# Mutating a minibinder against beta-hydroxyacyl-ACP dehydratase

The target was beta-hydroxyacyl-ACP dehydratase from a Nitrospirota bacterium.

Target sequence: MRPYEQLPHRHPFIMLDAAEVLEEGRRARGSRQITSNDPIVLPDGTLPQVYIIESMAQVSGIASSRKDSSLFAGITGLTFHGIVRAGDTLEVESTVERSIGNMYIFTARALAAGKVIAEGGIVLHFDESHGG

Starting binder: NPGFTLDLFIRQPRPDDRTADVDISFRDADGNRVRLRERFRFDEPIDLRDIADRRRVFLAAAASIALQPASPVSRQLQRLLIEFAHAGFFARAN

Structure prediction before any mutation:
């Protein structure tokens, strides 16, 4: 059984140890130290790729400077070049490429051990309703 | 290291609360490709903002890939979709 099968489905999962807005409403970065005791790391020491994608989506949300909730709407041209392992620091950068109303398209990158291990587009749709 | 390229979109047609559109293009490191473009219909209303309903959509997509001719590339995509379903793939801005 993979560790991510144990995660609560109803609560947001926070992937980032640290996050920083690089340009308000445009660019952000975040990071996570990946350790062998991390519950999302597999027994072979690797981080499942879905959590890299989740990290990219979370940094994208931060880059938007939006305060309302977002819905994952899609992935465009996402390419994986490598694997993140226990001992690595996962670093993620995301930039708003365009927005049309509440739909935002981001270009994001994930890095580990000084190498780009994933890159591509993230699409988030924001829900402006606050009265929920 | 295994490489792949993924395009994936999910959306719900506005007036119909029992369907979800899934559009996937997947390419492995060798250039082999799998394509899925399908509207899934469910017996109960669904809402893509609900993690459990997103899981149902990803599992439906994985099942549809399993109906295509078996290949290493289709198995890789099927496994990835099952991982998305189990992870409850979710992103929030704040």
């Amino acid at each position: 059984m993979r560790p991510y099968e144990q995660l609560p489905h109803r609560h947001p999962f926070i992937m980032l140890d640290a996050a920083e807005v690089l340009e308000e409403g445009r660019r952000a970065r975040g990071s996570r130290q990946i350790t062998s005791n991390d519950p999302i790391v597999l027994p072979d020491g690797t981080l499942p790729q879905v959590y890299i994608i989740e990290s990219m989506a979370q940094v994208s949300g931060i880059a938007s400077s939006r305060k309302d909730s977002s819905l994952f709407a899609g992935i465009t041209g996402l390419t994986f070049h490598g694997i993140v392992r226990a001992g690595d620091t996962l670093e993620v950068e995301s930039t708003v490429e365009r927005s049309i109303g509440n739909m935002y398209i981001f270009t994001a990158r994930a890095l580990a051990a000084g190498k780009v291990i994933a890159e591509g587009g993230i699409v988030l749709h924001f829900d402006e309703s606050h009265g929920g | 290291n295994p490489g792949f390229t993924l395009d994936l979109f999910i959306r719900q047609p506005r007036p119909d609360d029992r369907t979800a559109d899934v559009d996937i293009s997947f390419r492995d490191a060798d250039g082999n490709r799998v394509r899925l473009r399908e509207r899934f219909r469910f017996d109960e209303p669904i809402d893509l903002r609900d993690i459990a309903d997103r899981r149902r959509v990803f599992l439906a997509a994985a099942a549809s890939i399993a109906l295509q001719p078996a290949s290493p590339v289709s198995r890789q995509l099927q496994r990835l979709l099952i991982e998305f379903a189990h992870a409850g793939f979710f992103a929030r801005a704040n």

All structures and binding outcomes here were predicted by a model rather than measured.

## Round 1: I10L, H86Y, F89L

Together, I10L, H86Y and F89L did not alter predicted affinity, so the starting design remained the parent, the best design so far. Binder residue 10 kept its backbone hydrogen bond to target A73, while Y86 lost the histidine's contact with target Y4. L89 still touched target E54 but traded I53 and F72 for V50 and Y51.

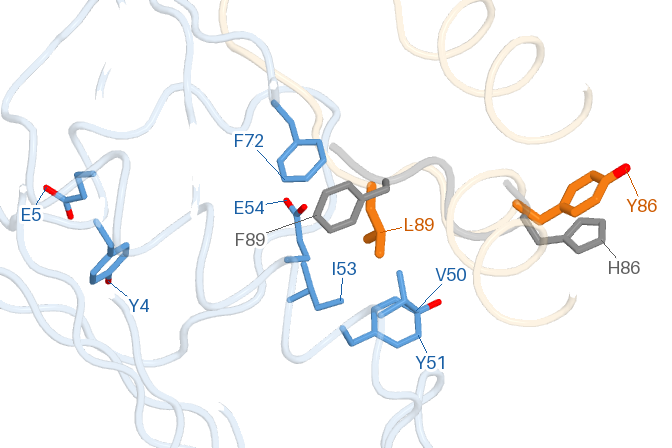
F89L and H86Y near target Y4, V50, E54 and F72, with old side chains gray, new ones orange and target residues blue. In every panel, a dashed line is a polar contact in that particular model; some don't hold up in repeat predictions, and the text doesn't count them.

## Round 2: T5S, F9E

The model suggested that T5S with F9E lowered affinity, and both were dropped. Binder T5 had hydrogen-bonded to target T79, and F9 had covered target G74 and T76. Their replacements only grazed the surface, and binder L6 lost its backbone bond to target G77. Either mutation could have loosened this strand pairing.

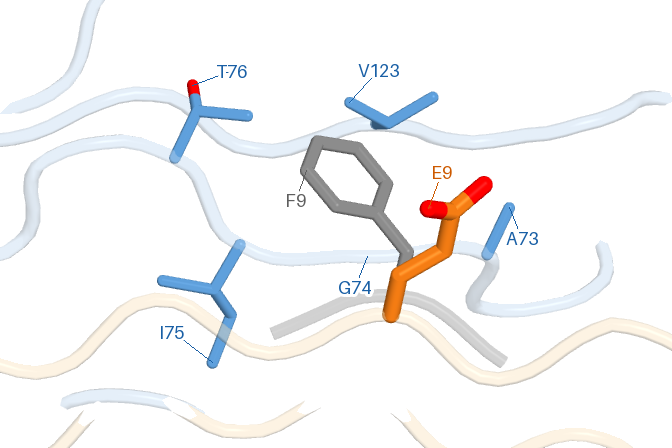
F9E beside target A73, G74 and T76.

## Round 3: F9V, F84Y

Modelled with the target, the F9V and F84Y variant was seemingly a weaker binder and was set aside. Valine only brushed target A73 and G74, probably lacking the ring's reach. Binder Y84 kept target V50 and I53 but lost I75, perhaps because a hydroxyl suited that greasy patch poorly.

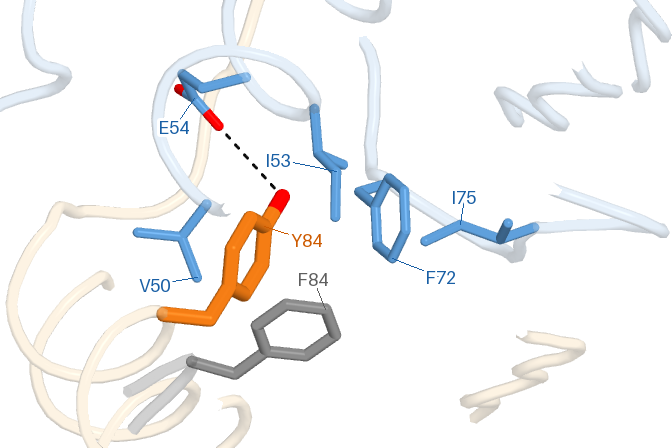
F84Y among target V50, I53 and I75.

## Round 4: P2L, R92G, A93K

Predicted binding after P2L, R92G and A93K was on par with the parent, which stayed. The three positions gave up packing against target I83, P12, G61 and R66. New backbone hydrogen bonds, from binder G92 to target S70 and binder G3 to target F80, may have compensated.

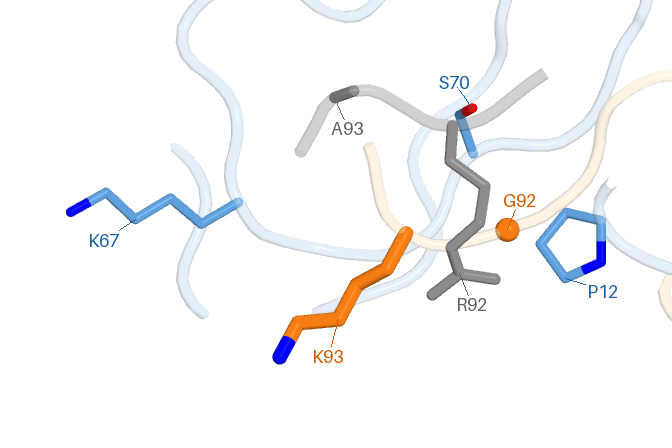
A93K and R92G near target P12, K67 and S70, with the old binder laid onto the new pose.

## Round 5: F84M, F89L

With F84M and F89L, predicted association was favored over the parent, and both were carried forward. Binder M84 touched only target V50, while L89 retained target I53, E54 and F72. Elsewhere the binder gained contacts with target L71, F80 and G82. Slimmer hydrophobic side chains may have let it settle better, though neither mutation was tested alone.

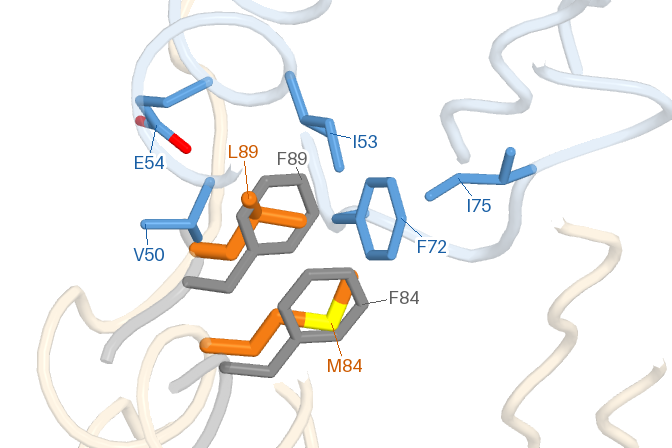
F89L and F84M by target V50, I53, E54 and F72.

## Round 6: R49H, N94R

R49H and N94R made no real difference to computed affinity and were not kept. Binder residue 49 swapped a salt bridge with target D127 for packing against L71, suggesting that the charge pair was replaceable. The binder's last residue made only glancing contacts either way.

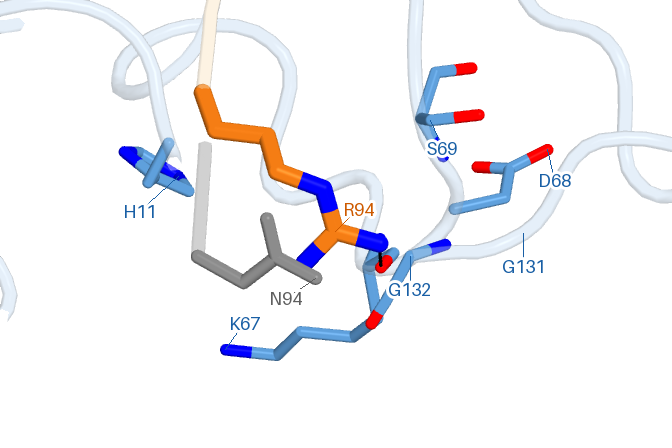
N94R near target H11, K67 and G132, with the old binder overlaid on the new pose.

## Round 7: R18P

The model suggested that R18P left affinity where it was, so the parent stood. Neither arginine nor proline at this binder loop position made lasting contact with the target.

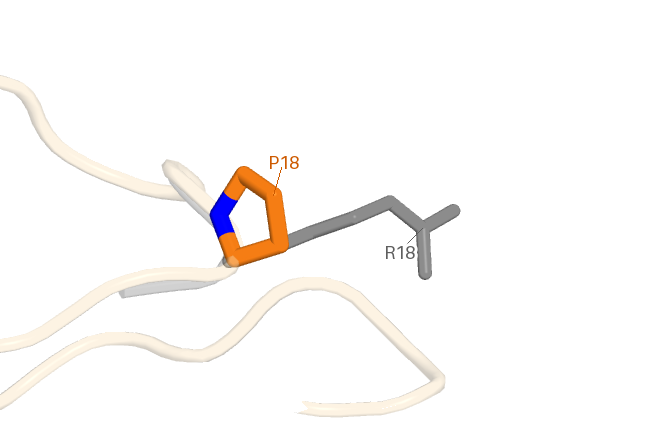
R18P, with no target residue close enough to draw.

## Round 8: F9A, M84V, F90Y

The F9A, M84V and F90Y variant looked like a weaker binder in the model and was discarded. Alanine lost the ring's packing against target G74, and neighboring binder L8 came off target F72. Binder V84 still met target V50 and Y90 added target F13, making the strand the likelier source of the loss.

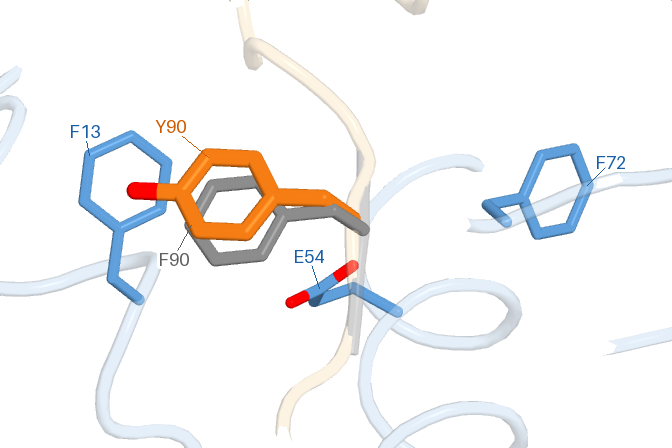
F90Y with target F13, E54 and F72.

## Round 9: A87L, L89F

After A87L and L89F, computed binding matched the parent, and neither was adopted. Binder L87 reached target E54, but F89 left I53 and F72, and binder M84 slipped off target V50. Two larger side chains may have competed for room, though at no evident net cost.

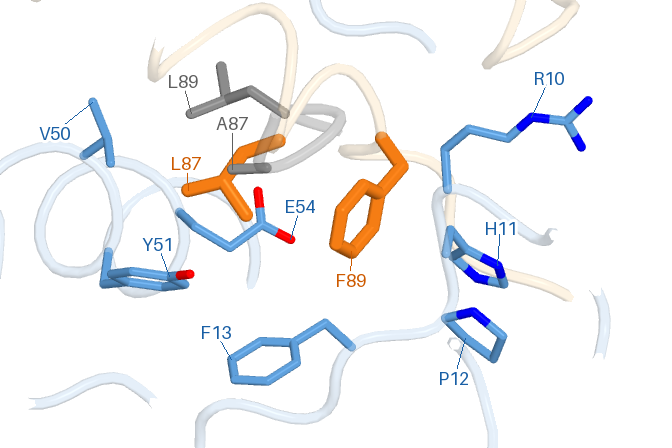
L89F and A87L near target V50, Y51 and E54.

## Round 10: R92Y

For the binder carrying R92Y, predicted association was level with the parent, which was retained. The arginine had skimmed target S70, whereas tyrosine rested against target P12. Aromatic rings often pair well with proline, but this contact brought no clear benefit.

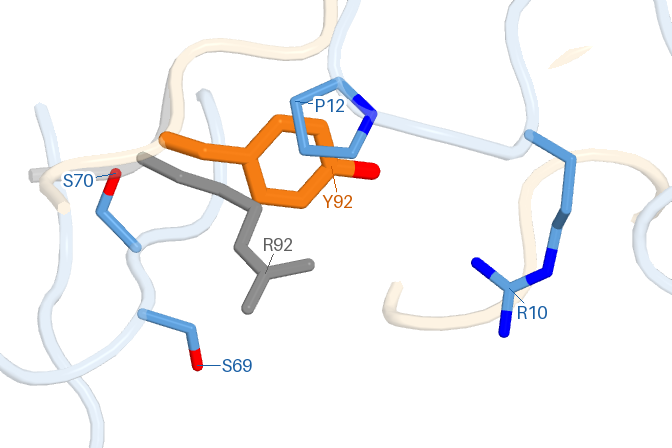
R92Y beside target P12 and S70.

## Round 11: I24V, A87V, R92Y

Combining I24V, A87V and R92Y increased predicted affinity, giving a new parent. Binder V24 lay off the interface, V87 put more hydrophobic bulk against the same target V50 and Y51, and Y92 formed a backbone hydrogen bond with target S70. Since R92Y alone had been neutral, the gain presumably needed at least one of the valines.

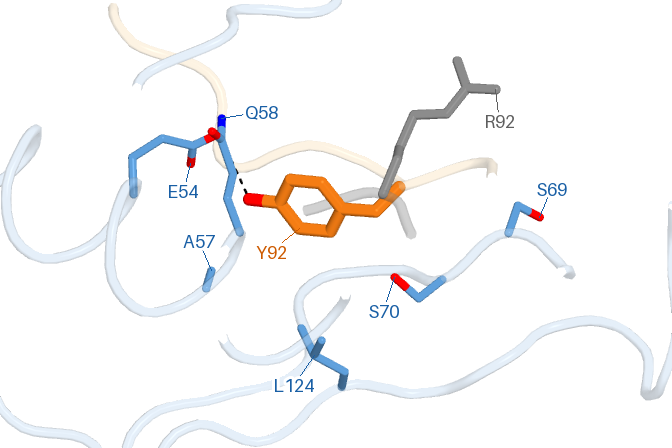
R92Y near target A57, S69 and S70.

## Round 12: E83D

The model suggested that E83D left affinity higher than before, and it joined the parent. Glutamate had simply leaned on target V50. Aspartate kept that contact, formed a salt bridge with target R2, and both hydrogen-bonded to and packed against target Y4. Binder L80 also reached V50. With charge unchanged, the shorter side chain probably placed its carboxylate better.

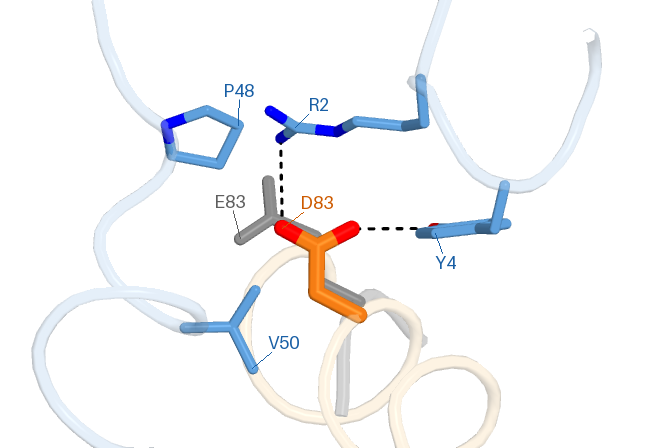
E83D with target R2, Y4 and V50.

## Round 13: F9R, S74Q, A91P

The modelled F9R, S74Q and A91P variant appeared to bind more weakly and was rejected. Binder R9 lost the packing against target G74 and T76. P91, lacking an amide hydrogen, lost the backbone bond to target S70, and binder Y92 left target P12. Binder residue 74 stayed out of contact.

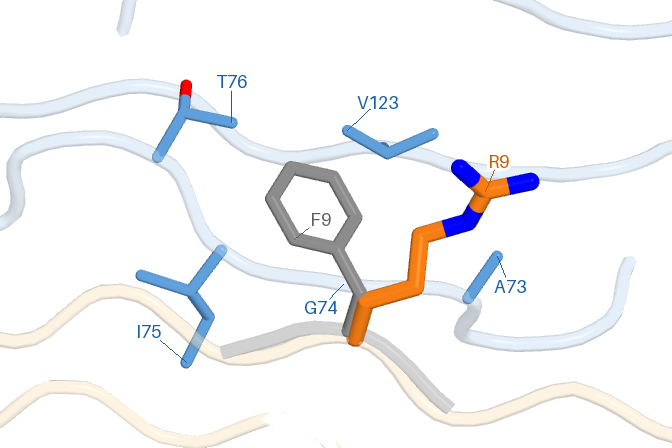
F9R beside target A73, G74 and T76.

## Round 14: L80M, L89N

Expected binding after L80M and L89N was about equal to the parent's, so neither stayed. Binder M80 extended beyond target V50 to I53 and F80, while polar N89 lost target F72 and hardly met E54. The gain and loss in packing may have cancelled.

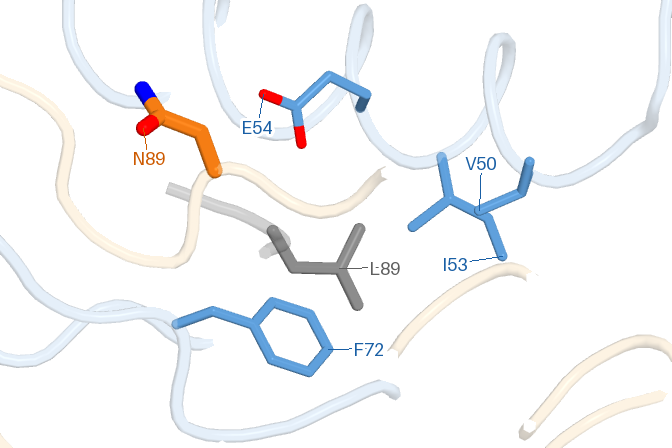
L89N near target E54 and F72.

## Round 15: N1T, I10P

With N1T and I10P, modelled association was on par with the parent, which remained in place. Proline removed the backbone bond to target A73, while binder L8 and F9 gained packing against target I75, possibly making up for it. The binder's first residue stayed peripheral.

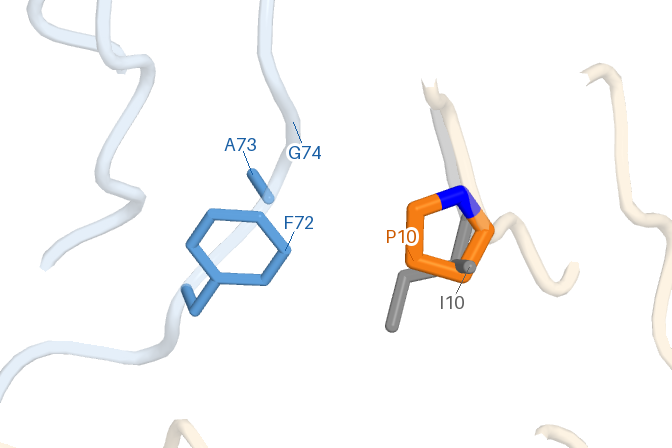
I10P alongside target F72, A73 and G74.

## Round 16: I65V, Q76R, A91P

I65V, Q76R and A91P did not shift predicted affinity and were left behind. Binder positions 65 and 76 had no stable target contact before or after. P91 exchanged the backbone bond to target S70 for packing against A57, S70 and L124, apparently an even trade.

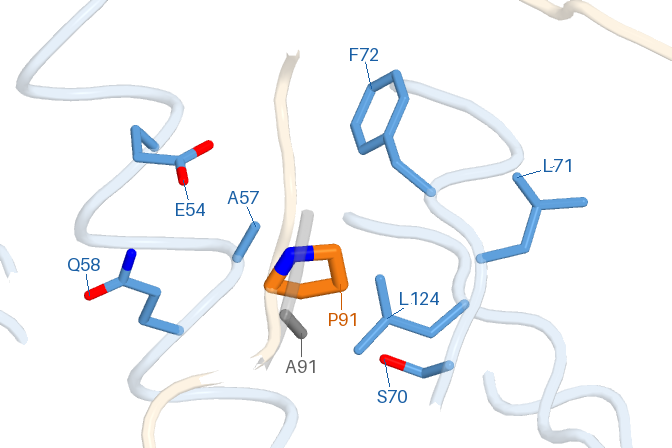
A91P among target A57, S70 and L124.

## Round 17: Q76R, A91P

According to the model, Q76R and A91P without I65V left affinity unchanged, and the parent held. Binder R76 again had no target partner, and this time P91 only brushed target H11 and S70. Its packing in round 16 thus seemed dispensable, and tolerance of this proline pointed toward F9R as the problem in round 13.

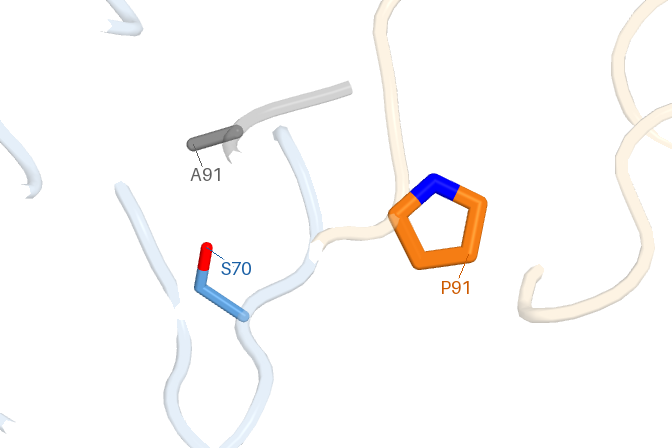
A91P by target S70, with the old binder superimposed on the new pose.

## Round 18: D7Y, I51N, N94Y

The D7Y, I51N and N94Y variant came out as a weaker predicted binder and was dropped. Binder Y7 replaced a hydrogen bond to the backbone of target G77 with packing against T76 and G77, and nearby binder F9 lost target G74. N51 lost the isoleucine's contact with target H11, while residue 94 stayed marginal. Either D7Y or I51N could plausibly have been responsible.

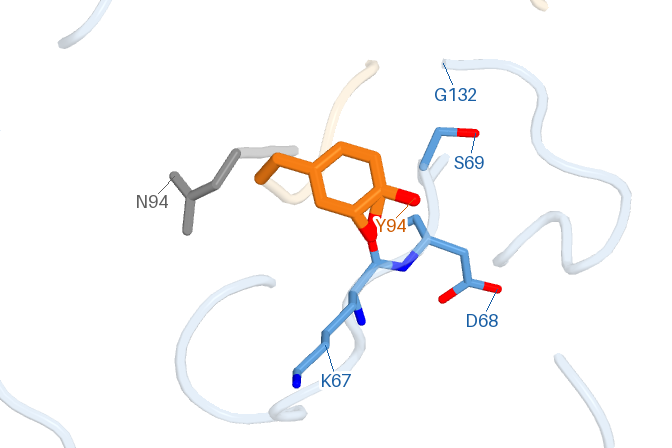
N94Y near target K67, D68 and S69.

## The final design

The best design came from round 12 and carried I24V, E83D, F84M, A87V, F89L and R92Y. Its predicted binding was far better than the starting design's, with a confidently modelled interface.

Final binder: NPGFTLDLFIRQPRPDDRTADVDVSFRDADGNRVRLRERFRFDEPIDLRDIADRRRVFLAAAASIALQPASPVSRQLQRLLIDMAHVGLFAYAN

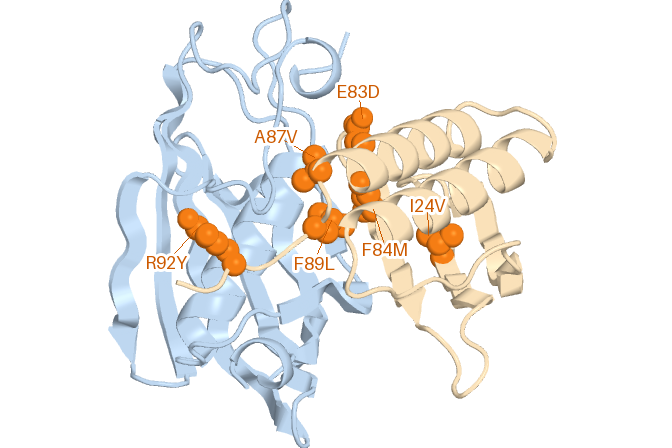
The final complex, with the target pale blue, the binder pale orange and side chains that differ from the start as orange spheres.

## What this target wants

The predictions favored a binder strand, residues 3 to 10, paired through backbone hydrogen bonds with target A73 to F80. On it they favored phenylalanine at position 9, whose broad ring probably covered the space left by target G74's lack of a side chain.

On the binder's second helix and the following loop, they favored modest hydrophobic side chains (M84, V87 and L89) facing the patch around target V50, Y51 and F72. They also favored a short acid at binder position 83 for target R2 and Y4, the only gain traced to a single mutation. Binder positions 10, 49 and 91 to 94 were more forgiving.

The main thing to avoid was replacing binder F9: every variant with glutamate, valine, alanine or arginine there was predicted to bind worse, although each carried other mutations. More tentatively, the predictions favored keeping the hydrogen-bonding side chains of binder T5 and D7 and the hydrophobic I51, and avoiding tyrosine at 84.